# Notebook: redesigning a minibinder against a tryptophan-lined surface

## The starting design and how it sits

The target is a DUF4145 domain-containing protein from Pseudomonas, possibly one domain of a longer chain. The binder is a 90-residue minibinder. Each step mutates the working design, meaning the best design so far, and compares the result with it. Structures and binding changes alike are computed here, and no measurement has confirmed them.

Target sequence: MKIDHWHSDYGDVDPELYPPRISRKAPDWLWNLPSDWWSLMREIYGALHANSRRLAVMGSRTVIDLYLTEAVGNGGSFKERLDRLVSSGQLAPDDRSTLNAALEAGNAAAHRGHTPNASDLSAVMDIVEHLLHKFVLKRRADSLQKNIPARNHK

Starting design: MSKRLIVELDGKVVKEVTIEPGDVLRESMKKALREVFSKYGPDKPLELEVIRDDPDGVLYLMRFGENRYELTLQEGDEYFLVRVRKLKKQ

Structure prediction before any mutation:
């Protein structure tokens, strides 16, 4: 492995000998999010690293609320807004069912102390990352379209 | 809630800006860094790459002209702190 030798302590550190153990790596595109979404996502990854599954799911529900407000507005229940996300083609029906089940378990964790299992939490994180990545790519695509000259209509 | 983005270069605060919750962090950071580094070459490209995202901070490599810099980003309750340090050549 090639490693750049520019660390601040003036000594070489070989990460291959001492790789950090993390439960889930934050994606490199994360900082393209609004700053408050970015901060919340970092708290979620911190909770995952600390094996704080209840906190991670609660944070995931919060970021989904932010996304839903941007994607389909804040009208209606959480469940109705998820349905609109599916109707718009932004979320697959199977993923909606998985997300809803896991976030309901997270709601139970918040109110009754229930802890979601690792498999469900992993599925929730996969869906959250997918939705947020699509949000980032949509903003990039919108920027590209503004740079393309308008076509003439007959 | 607004937060302050504070840029330190070699231990000295050289820039402070306000970041609103809806501002894209990458764009705000790049803008602040371009304002700091413009005196060294307004036409030189400035590129940032995430190297490692740890719970206590994010490590970036910044390329500005022929020079490379280590940046660390740390988030506090009311601020984002970006520390910039010029890297030694190999």
């Amino acid at each position: 492995m090639k490693i750049d030798h520019w660390h601040s302590d003036y000594g070489d550190v070989d990460p291959e000998l001492y790789p950090p153990r993390i439960s889930r790596k934050a994606p490199d595109w994360l900082w393209n999010l609004p700053s408050d979404w970015w901060s919340l996502m970092r708290e979620i990854y911190g909770a995952l690293h600390a094996n704080s599954r209840r906190l991670a799911v609660m944070g995931s529900r919060t970021v989904i609320d932010l996304y839903l407000t941007e994607a389909v507005g804040n009208g209606g229940s959480f469940k109705e807004r998820l349905d609109r996300l599916v109707s718009s083609g932004q979320l697959a029906p199977d993923d909606r069912s998985t997300l809803n089940a896991a976030l309901e378990a997270g709601n139970a964790a918040a109110h009754r102390g229930h802890t979601p299992n690792a498999s469900d939490l992993s599925a929730v994180m996969d869906i959250v990352e997918h939705l947020l990545h699509k949000f980032v790519l949509k903003r990039r695509a919108d920027s590209l379209q503004k740079n393309i000259p308008a076509r003439n209509h007959k | 809630m607004s937060k302050r983005l504070i840029v330190e270069l070699d231990g000295k605060v050289v820039k402070e800006v306000t970041i609103e919750p809806g501002d894209v962090l990458r764009e705000s950071m790049k803008k602040a860094l371009r304002e700091v580094f413009s005196k060294y070459g307004p036409d030189k490209p400035l590129e940032l790459e995430v190297i490692r995202d740890d719970p206590d901070g994010v490590l970036y490599l910044m390329r500005f002209g022929e020079n490379r810099y280590e940046l660390t980003l740390q988030e506090g309750d009311e601020y984002f702190l970006v520390r910039v340090r010029k890297l030694k050549k190999q």

In the modelled complex, the binder meets a target loop running from A26 to P34 and the helices that carry S35, W38, R42 and H49. Three parts of the binder do most of the work. The loop E20 to V24 hydrogen-bonds to target S35 and D36 through its backbone, while V24 rests on target N32 and L33. Helix 1 follows: L25 lies against target W38, and R26 and M29 lie against target W31. The strands complete the contact. L48, V50 and Y60 cover W31, L73, E75 and F80 reach W38, and D53 forms a salt bridge with target R42. Next to it, the backbones of D54 and P55 hydrogen-bond to R42.

## Step 1: E20D + R26L

This step shortens an acid in the binding loop and replaces a charged residue at the start of helix 1 with a greasy one. The pair underperforms in silico by a wide margin, and the working design stays as it is. Before the change, the E20 backbone hydrogen-bonds to target S35, and R26 lies along target W31 while its backbone bonds to the same residue. Afterward the model gives no trustworthy placement, so the new contacts cannot be read. Leucine cannot keep arginine's charge or hydrogen-bonding ability, which may matter here, but the two mutations are not separated.

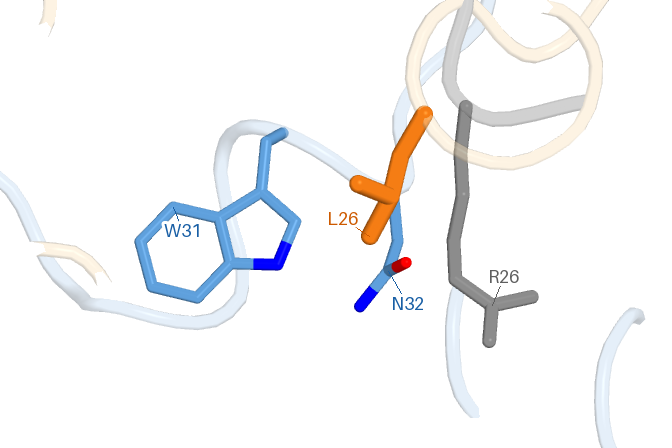
Close-up of R26L, with the old side chain in gray, the new one in orange and target residues W31 and N32 in blue. These views use one predicted model apiece and draw its polar contacts as dashes; the description keeps to bonds found in a majority of the models.

## Step 2: D53R + L87Y

D53 sits on strand 3, and L87 lies in the loop near the binder's C-terminus. Together the mutations are predicted to be damaging, and neither is kept. D53 starts out in a salt bridge with target R42. R53 instead pairs with target D28, but it also comes close to target K25, another positive charge. The binder shifts in its modelled position, and the backbone hydrogen bonds from D54 and P55 to R42 disappear. L87 gives up its contact with target W6, and Y87 finds no stable replacement. A likely reason is the reversed charge at position 53, although L87Y may contribute.

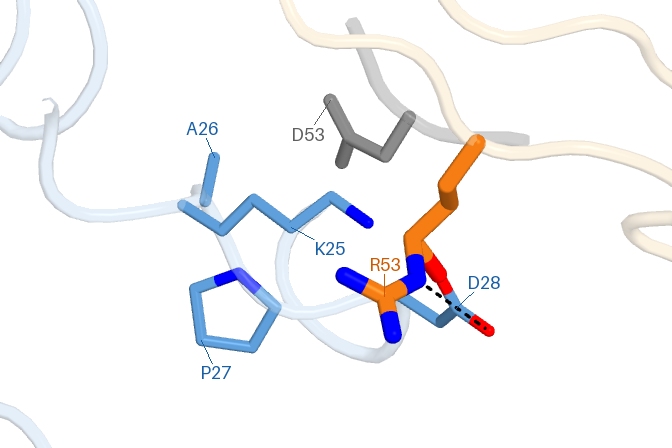
Close-up of D53R, with the old binder laid onto the new pose, near target residues K25, A26, P27 and D28.

## Step 3: L25I + D56Q

L25 opens helix 1, and D56 is in the loop after strand 3. The pair is predicted to be strongly damaging, so the working design is unchanged. L25 presses against target W38 and its backbone bonds to target L33, whereas D56 only grazes target R42. The altered complex is not modelled with confidence. Isoleucine is as greasy as leucine but branches closer to the backbone, so shape could be the problem at position 25. That remains a guess, since D56Q came along.

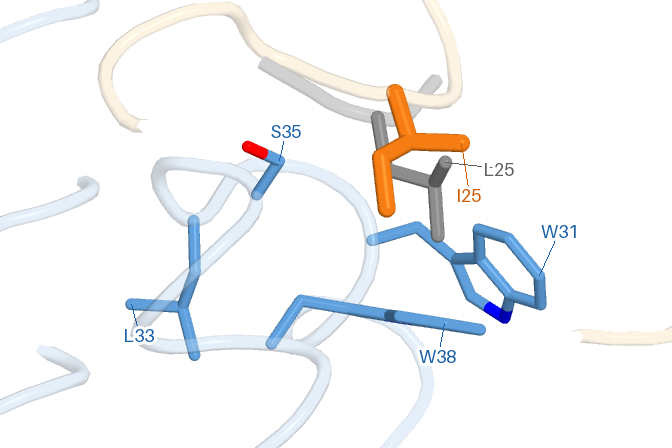
Close-up of L25I, near target residues W31, L33, S35 and W38.

## Step 4: D23K + D54W

Here one acid in the binding loop becomes a base, and another at the end of strand 3 becomes a large aromatic. The variant falls far behind the working design in silico and is dropped. Both original residues use their backbones: D23 bonds to the backbone of target S35, and D54 bonds to target R42. No reliable arrangement emerges for the variant, so the fate of those bonds is unknown. Tryptophan's bulk may be hard to fit at position 54, but the contacts do not show which mutation does the harm.

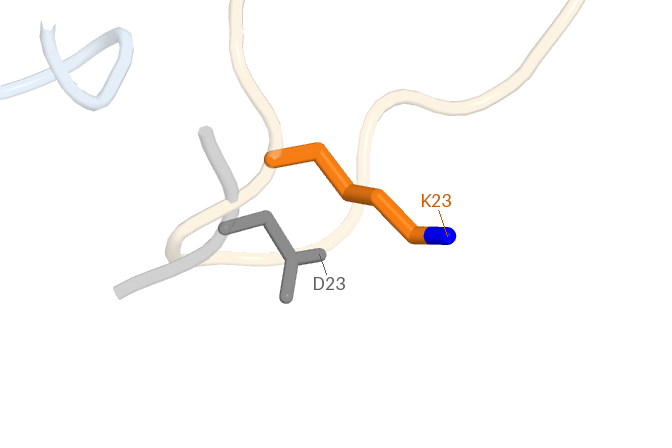
Close-up of D23K, where no target residue is close enough to be drawn.

## Step 5: E20K + P55R

The acid at E20 becomes a base, and the proline in the loop after strand 3 becomes arginine. The pair is predicted to be tolerated, with binding about level, and the working design is kept. K20 retains the hydrogen bond to target S35, as expected for a bond made by the backbone. P55 rests on target H49 and its backbone bonds to target R42. R55 still covers H49 and gains a hydrogen bond to it, but the bond to R42 is gone. That exchange may explain the near balance.

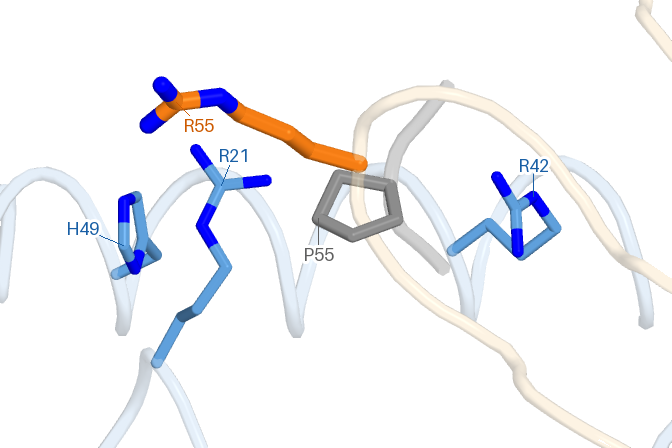
Close-up of P55R, near target residues R21, R42 and H49.

## Step 6: V24I + P55L

Both mutations place a larger greasy side chain in a loop that faces the target. The pair outperforms the working design in silico, and both mutations are carried forward. V24 touches target N32 and L33; I24 reaches those two as well as P34 and R139. L55 keeps the backbone bond to target R42 and the contact with H49, and adds Y45 and G46. L25 also comes to rest against target W31. Greater nonpolar contact is a plausible reason, though the gain cannot be divided between the two positions.

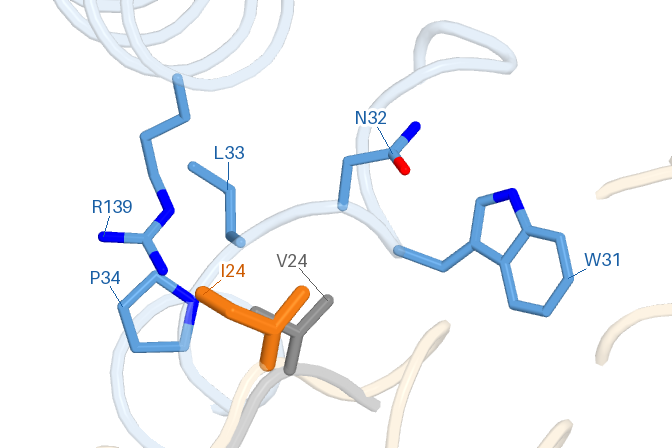
Close-up of V24I, near target residues W31, N32, L33, P34 and R139.

## Step 7: D23Q + L48F

D23 loses its charge in the binding loop, and L48 on strand 3 becomes aromatic. This pair is predicted to be damaging and is not kept. Q23 preserves the backbone bond to target S35, and F48 still lies on target W31, so both direct contacts survive. The losses are nearby: R26 leaves target N32, and the L55 backbone no longer bonds to target R42. V58 gains contact with target W38. Phenylalanine's greater bulk may disturb its surroundings, but D23Q is not ruled out as a cause.

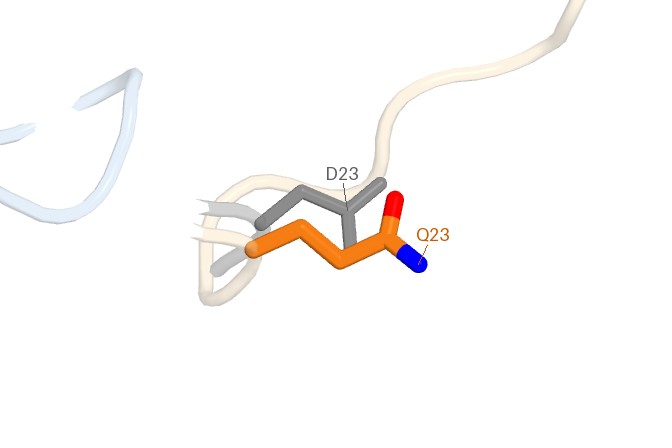
Close-up of D23Q, where no target residue is close enough to be drawn.

## Step 8: K30E + L55I

K30 is on helix 1 and has no steady contact with the target; L55 is the leucine introduced in step 6. In silico the new pair outperforms the working design, and both mutations are adopted. E30 only brushes target W31. I55 retains the backbone bond to target R42 and the contact with H49, but gives up Y45 and G46. Meanwhile R26 gains a hydrogen bond to target N32. That extra polar contact may help, yet the contacts do not say which mutation brings it about.

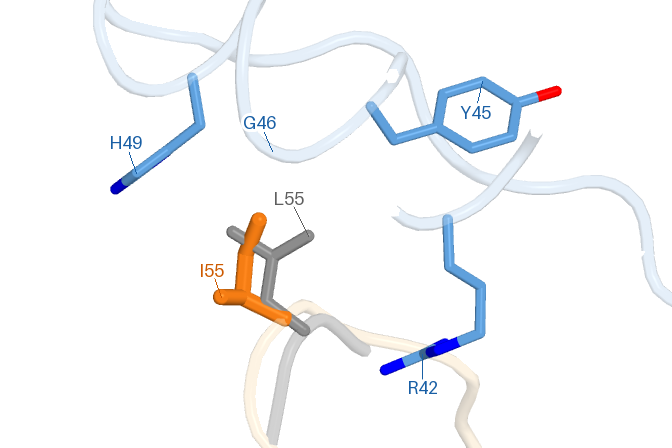
Close-up of L55I, near target residues R42, Y45, G46 and H49.

## Step 9: P21D + G57L

P21 belongs to the binding loop, and G57 begins strand 4. The two changes together are predicted to be damaging, and the working design stands. P21 lies against target D36 and shares backbone hydrogen bonds with S35 and D36. D21 remains beside D36, now as one negative charge facing another, and those hydrogen bonds are gone. G57 grazes target R42, while L57 grazes target Y10 instead. Charge repulsion at position 21 is the likeliest reason, with some doubt because G57L is present too.

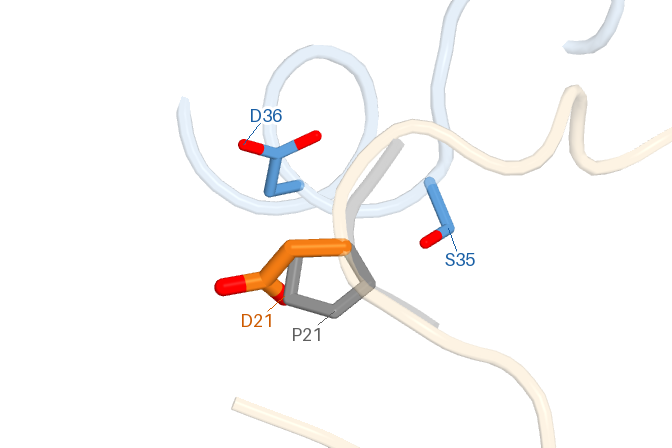
Close-up of P21D, with the old binder laid onto the new pose, near target residues S35 and D36.

## Step 10: E20R + I24G

One mutation reverses the charge at position 20, and the other strips the side chain from the isoleucine gained in step 6. The result underperforms heavily in silico, so neither is retained. R20 keeps its backbone bond to target S35. I24 had covered target N32, L33, P34 and R139, but G24 leaves only faint contact with the last three. The binder moves, and L25 loses target W31. Missing greasy surface at position 24 probably accounts for much of this, though E20R cannot be excluded.

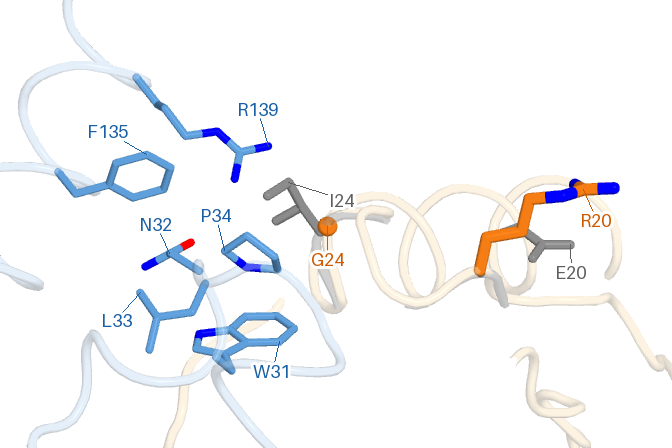
Close-up of I24G and E20R, near target residues W31, N32, L33, P34, F135 and R139.

## Step 11: L25E + L73A

The leucine that opens helix 1 becomes an acid, and the one on strand 5 is cut back to alanine. A severe loss is predicted, and the working design remains. L25 sits against target W31 and W38, and L73 also touches W38. The model does not place the variant reliably. A negative charge suits the nonpolar faces of two tryptophans poorly, and alanine offers less surface, so either mutation could hurt.

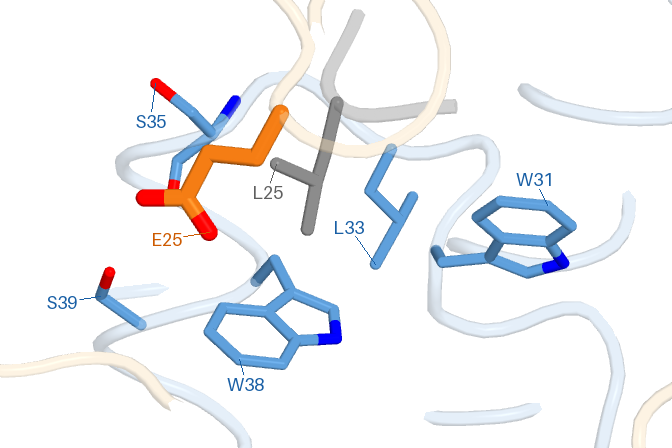
Close-up of L25E, with the variant laid onto the earlier design's pose, near target residues W31, L33, S35, W38 and S39.

## Step 12: L25E + E27L

L25E returns, now with a second change on helix 1 that swaps an acid for a greasy residue. This pair is also predicted to be highly damaging, and nothing is carried forward. E27 forms a salt bridge with target R139, which leucine cannot make. L25 has the same tryptophan contacts as before, and again no dependable complex is modelled. L25E has now failed with two partners, which points toward position 25, but each partner also removes a contact of its own.

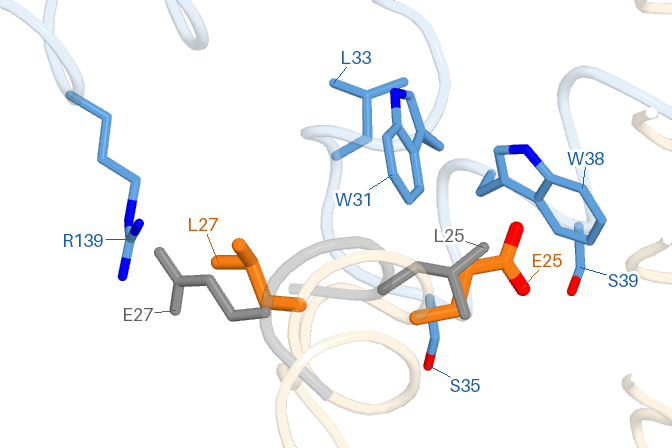
Close-up of L25E and E27L, with the variant laid onto the earlier design's pose, near target residues W31, L33, S35, W38, S39 and R139.

## Step 13: I24T + R26Q

These mutations make position 24 more polar and remove the charge at position 26. The pair falls far short of the working design in silico and is set aside. I24 covers target N32, L33, P34 and R139. R26 lies on W31 and N32, hydrogen-bonds to N32, and bonds to W31 through its backbone. The variant's placement is too uncertain to show what survives. Threonine is smaller and more polar than isoleucine, a poor trade on a largely greasy patch, while R26Q may add to the loss.

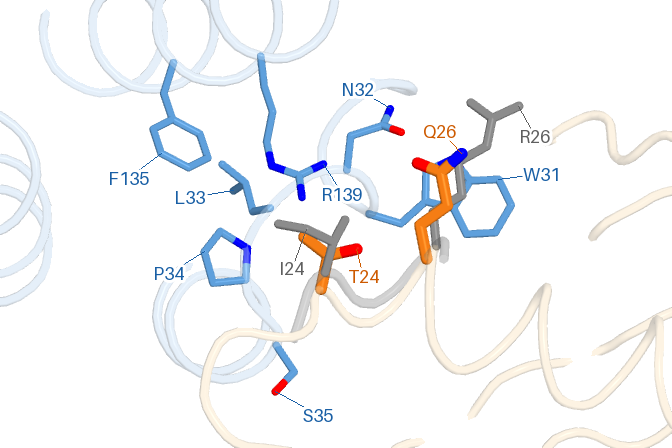
Close-up of I24T and R26Q, with the variant laid onto the earlier design's pose, near target residues W31, N32, L33, P34, S35, F135 and R139.

## Step 14: L48I + I55L

Both mutations exchange one greasy residue for another of similar size: L48 on strand 3, and I55 in the loop that follows. The combination is predicted to be advantageous, and both mutations join the working design. I48 still lies on target W31. L55 still touches target H49, and its backbone still bonds to target R42. The listed contacts are unchanged, so they do not explain the gain. A subtle difference in fit is possible.

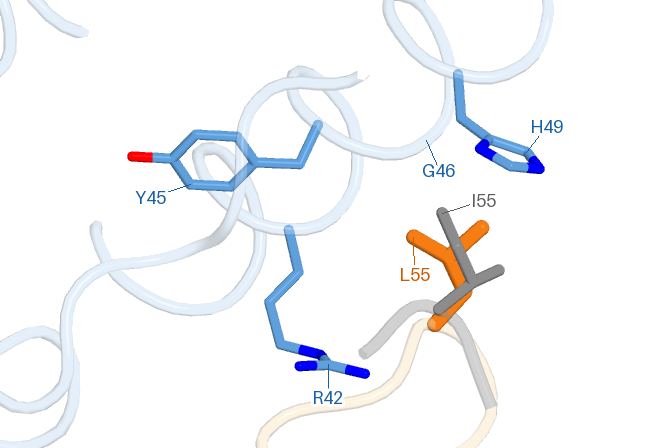
Close-up of I55L, near target residues R42, Y45, G46 and H49.

## Step 15: G22I + L25Y

A glycine in the binding loop gains a bulky side chain, and L25 becomes a larger aromatic. The pair is predicted to be severely damaging, and the working design is retained. G22 lightly touches target P34 and D36, while L25 fills its place against W31 and W38. The model reaches no firm placement for the variant. Both mutations add bulk where the parts already meet closely, so crowding is a reasonable inference, without showing which one matters more.

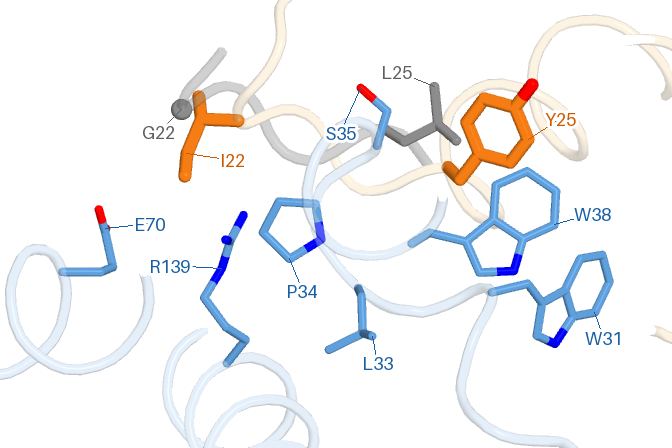
Close-up of L25Y and G22I, near target residues W31, L33, P34, S35, W38, E70 and R139.

## Step 16: G57S + Q74R

G57 begins strand 4, and Q74 is on strand 5, away from the target. Binding is predicted to stay about the same, so the pair is tolerated but not adopted. S57 grazes target R42 just as glycine did, and position 74 has no steady target contact before or after. With so little changed at the interface, a flat result is unsurprising.

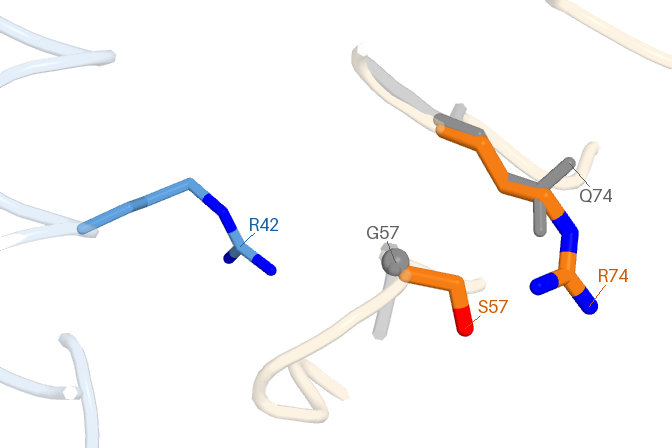
Close-up of G57S from the G57S + Q74R pair, near target residue R42.

## Step 17: G57S + K88P

G57S is tried again, this time with a proline in the loop near the C-terminus. The pair is essentially neutral in silico, and the working design does not change. S57 keeps the same faint contact with target R42. Neither K88 nor P88 holds a steady contact, so the mutations leave the main interface alone.

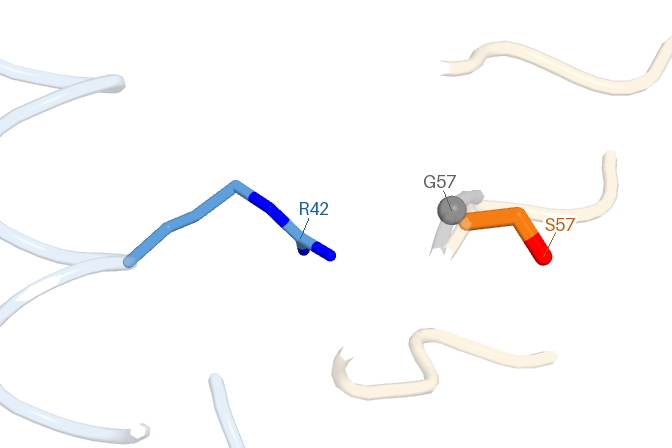
Close-up of G57S from the G57S + K88P pair, near target residue R42.

## Step 18: S38A + G57S

The serine at S38, on helix 1, loses its hydroxyl, and G57S appears once more. No meaningful change in binding is predicted, and neither mutation is carried forward. Position 38 does not steadily touch the target in either form, and S57 again only skims target R42. The modelled pose moves somewhat, but the contacts give no reason to expect a gain or loss from that.

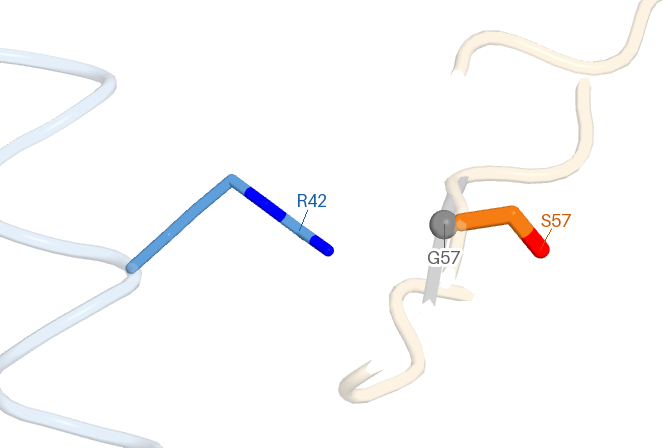
Close-up of G57S from the S38A + G57S pair, with the old binder laid onto the new pose, near target residue R42.

## The final design

The best design overall is the one reached at step 14. It carries V24I, K30E, L48I and P55L relative to the start, and it is predicted to outperform the start by a wide margin. Its complex is modelled with confidence, but whether it binds in reality is unknown.

Final design: MSKRLIVELDGKVVKEVTIEPGDILRESMEKALREVFSKYGPDKPLEIEVIRDDLDGVLYLMRFGENRYELTLQEGDEYFLVRVRKLKKQ

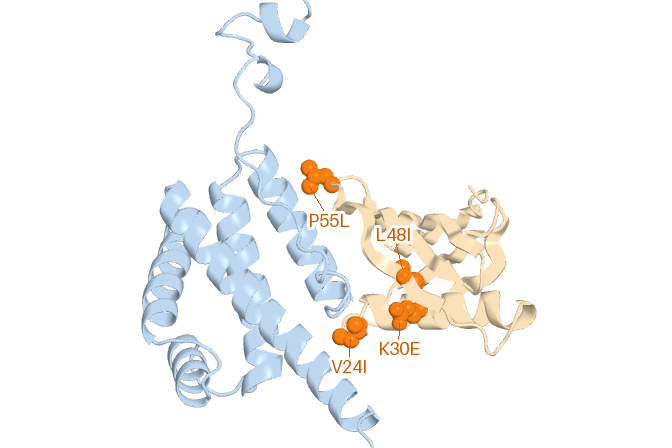
The whole final complex, with the target in pale blue, the binder in pale orange and the side chains that differ from the start as orange spheres.

## What this target wants from a binder

The predictions favor a greasy core placed over target W31 and W38. Leucine at position 25 is the clearest requirement: isoleucine, glutamate and tyrosine all come with large predicted losses, across four different partners. At position 24, isoleucine is favored for its reach across N32, L33, P34 and R139, while glycine and threonine appear in strongly damaging pairs. Position 48 also calls for a greasy residue. Isoleucine appears in a winning pair and phenylalanine in a losing one, though neither was tested alone.

Around that core, charge needs to match. Keeping an acid at position 53 opposite target R42 is favored, as is one at position 27 opposite R139. Arginine at position 26 lies along W31 and can bond to N32; leucine and glutamine there both belong to heavily damaging pairs. An acid at position 21 is best avoided, because it faces target D36. These lessons carry some doubt, since every mutation was tested with a partner.

The binding loop relies largely on its backbone. Lysine and arginine at position 20, and glutamine at position 23, all preserve the bond to S35, so what matters most there may be the path of the chain. At position 55, leucine and isoleucine both appear in improved designs and keep the backbone bond to R42, while arginine is merely tolerated. Position 57 accepts serine in three neutral pairs, which makes it a place for small adjustments rather than a source of predicted affinity.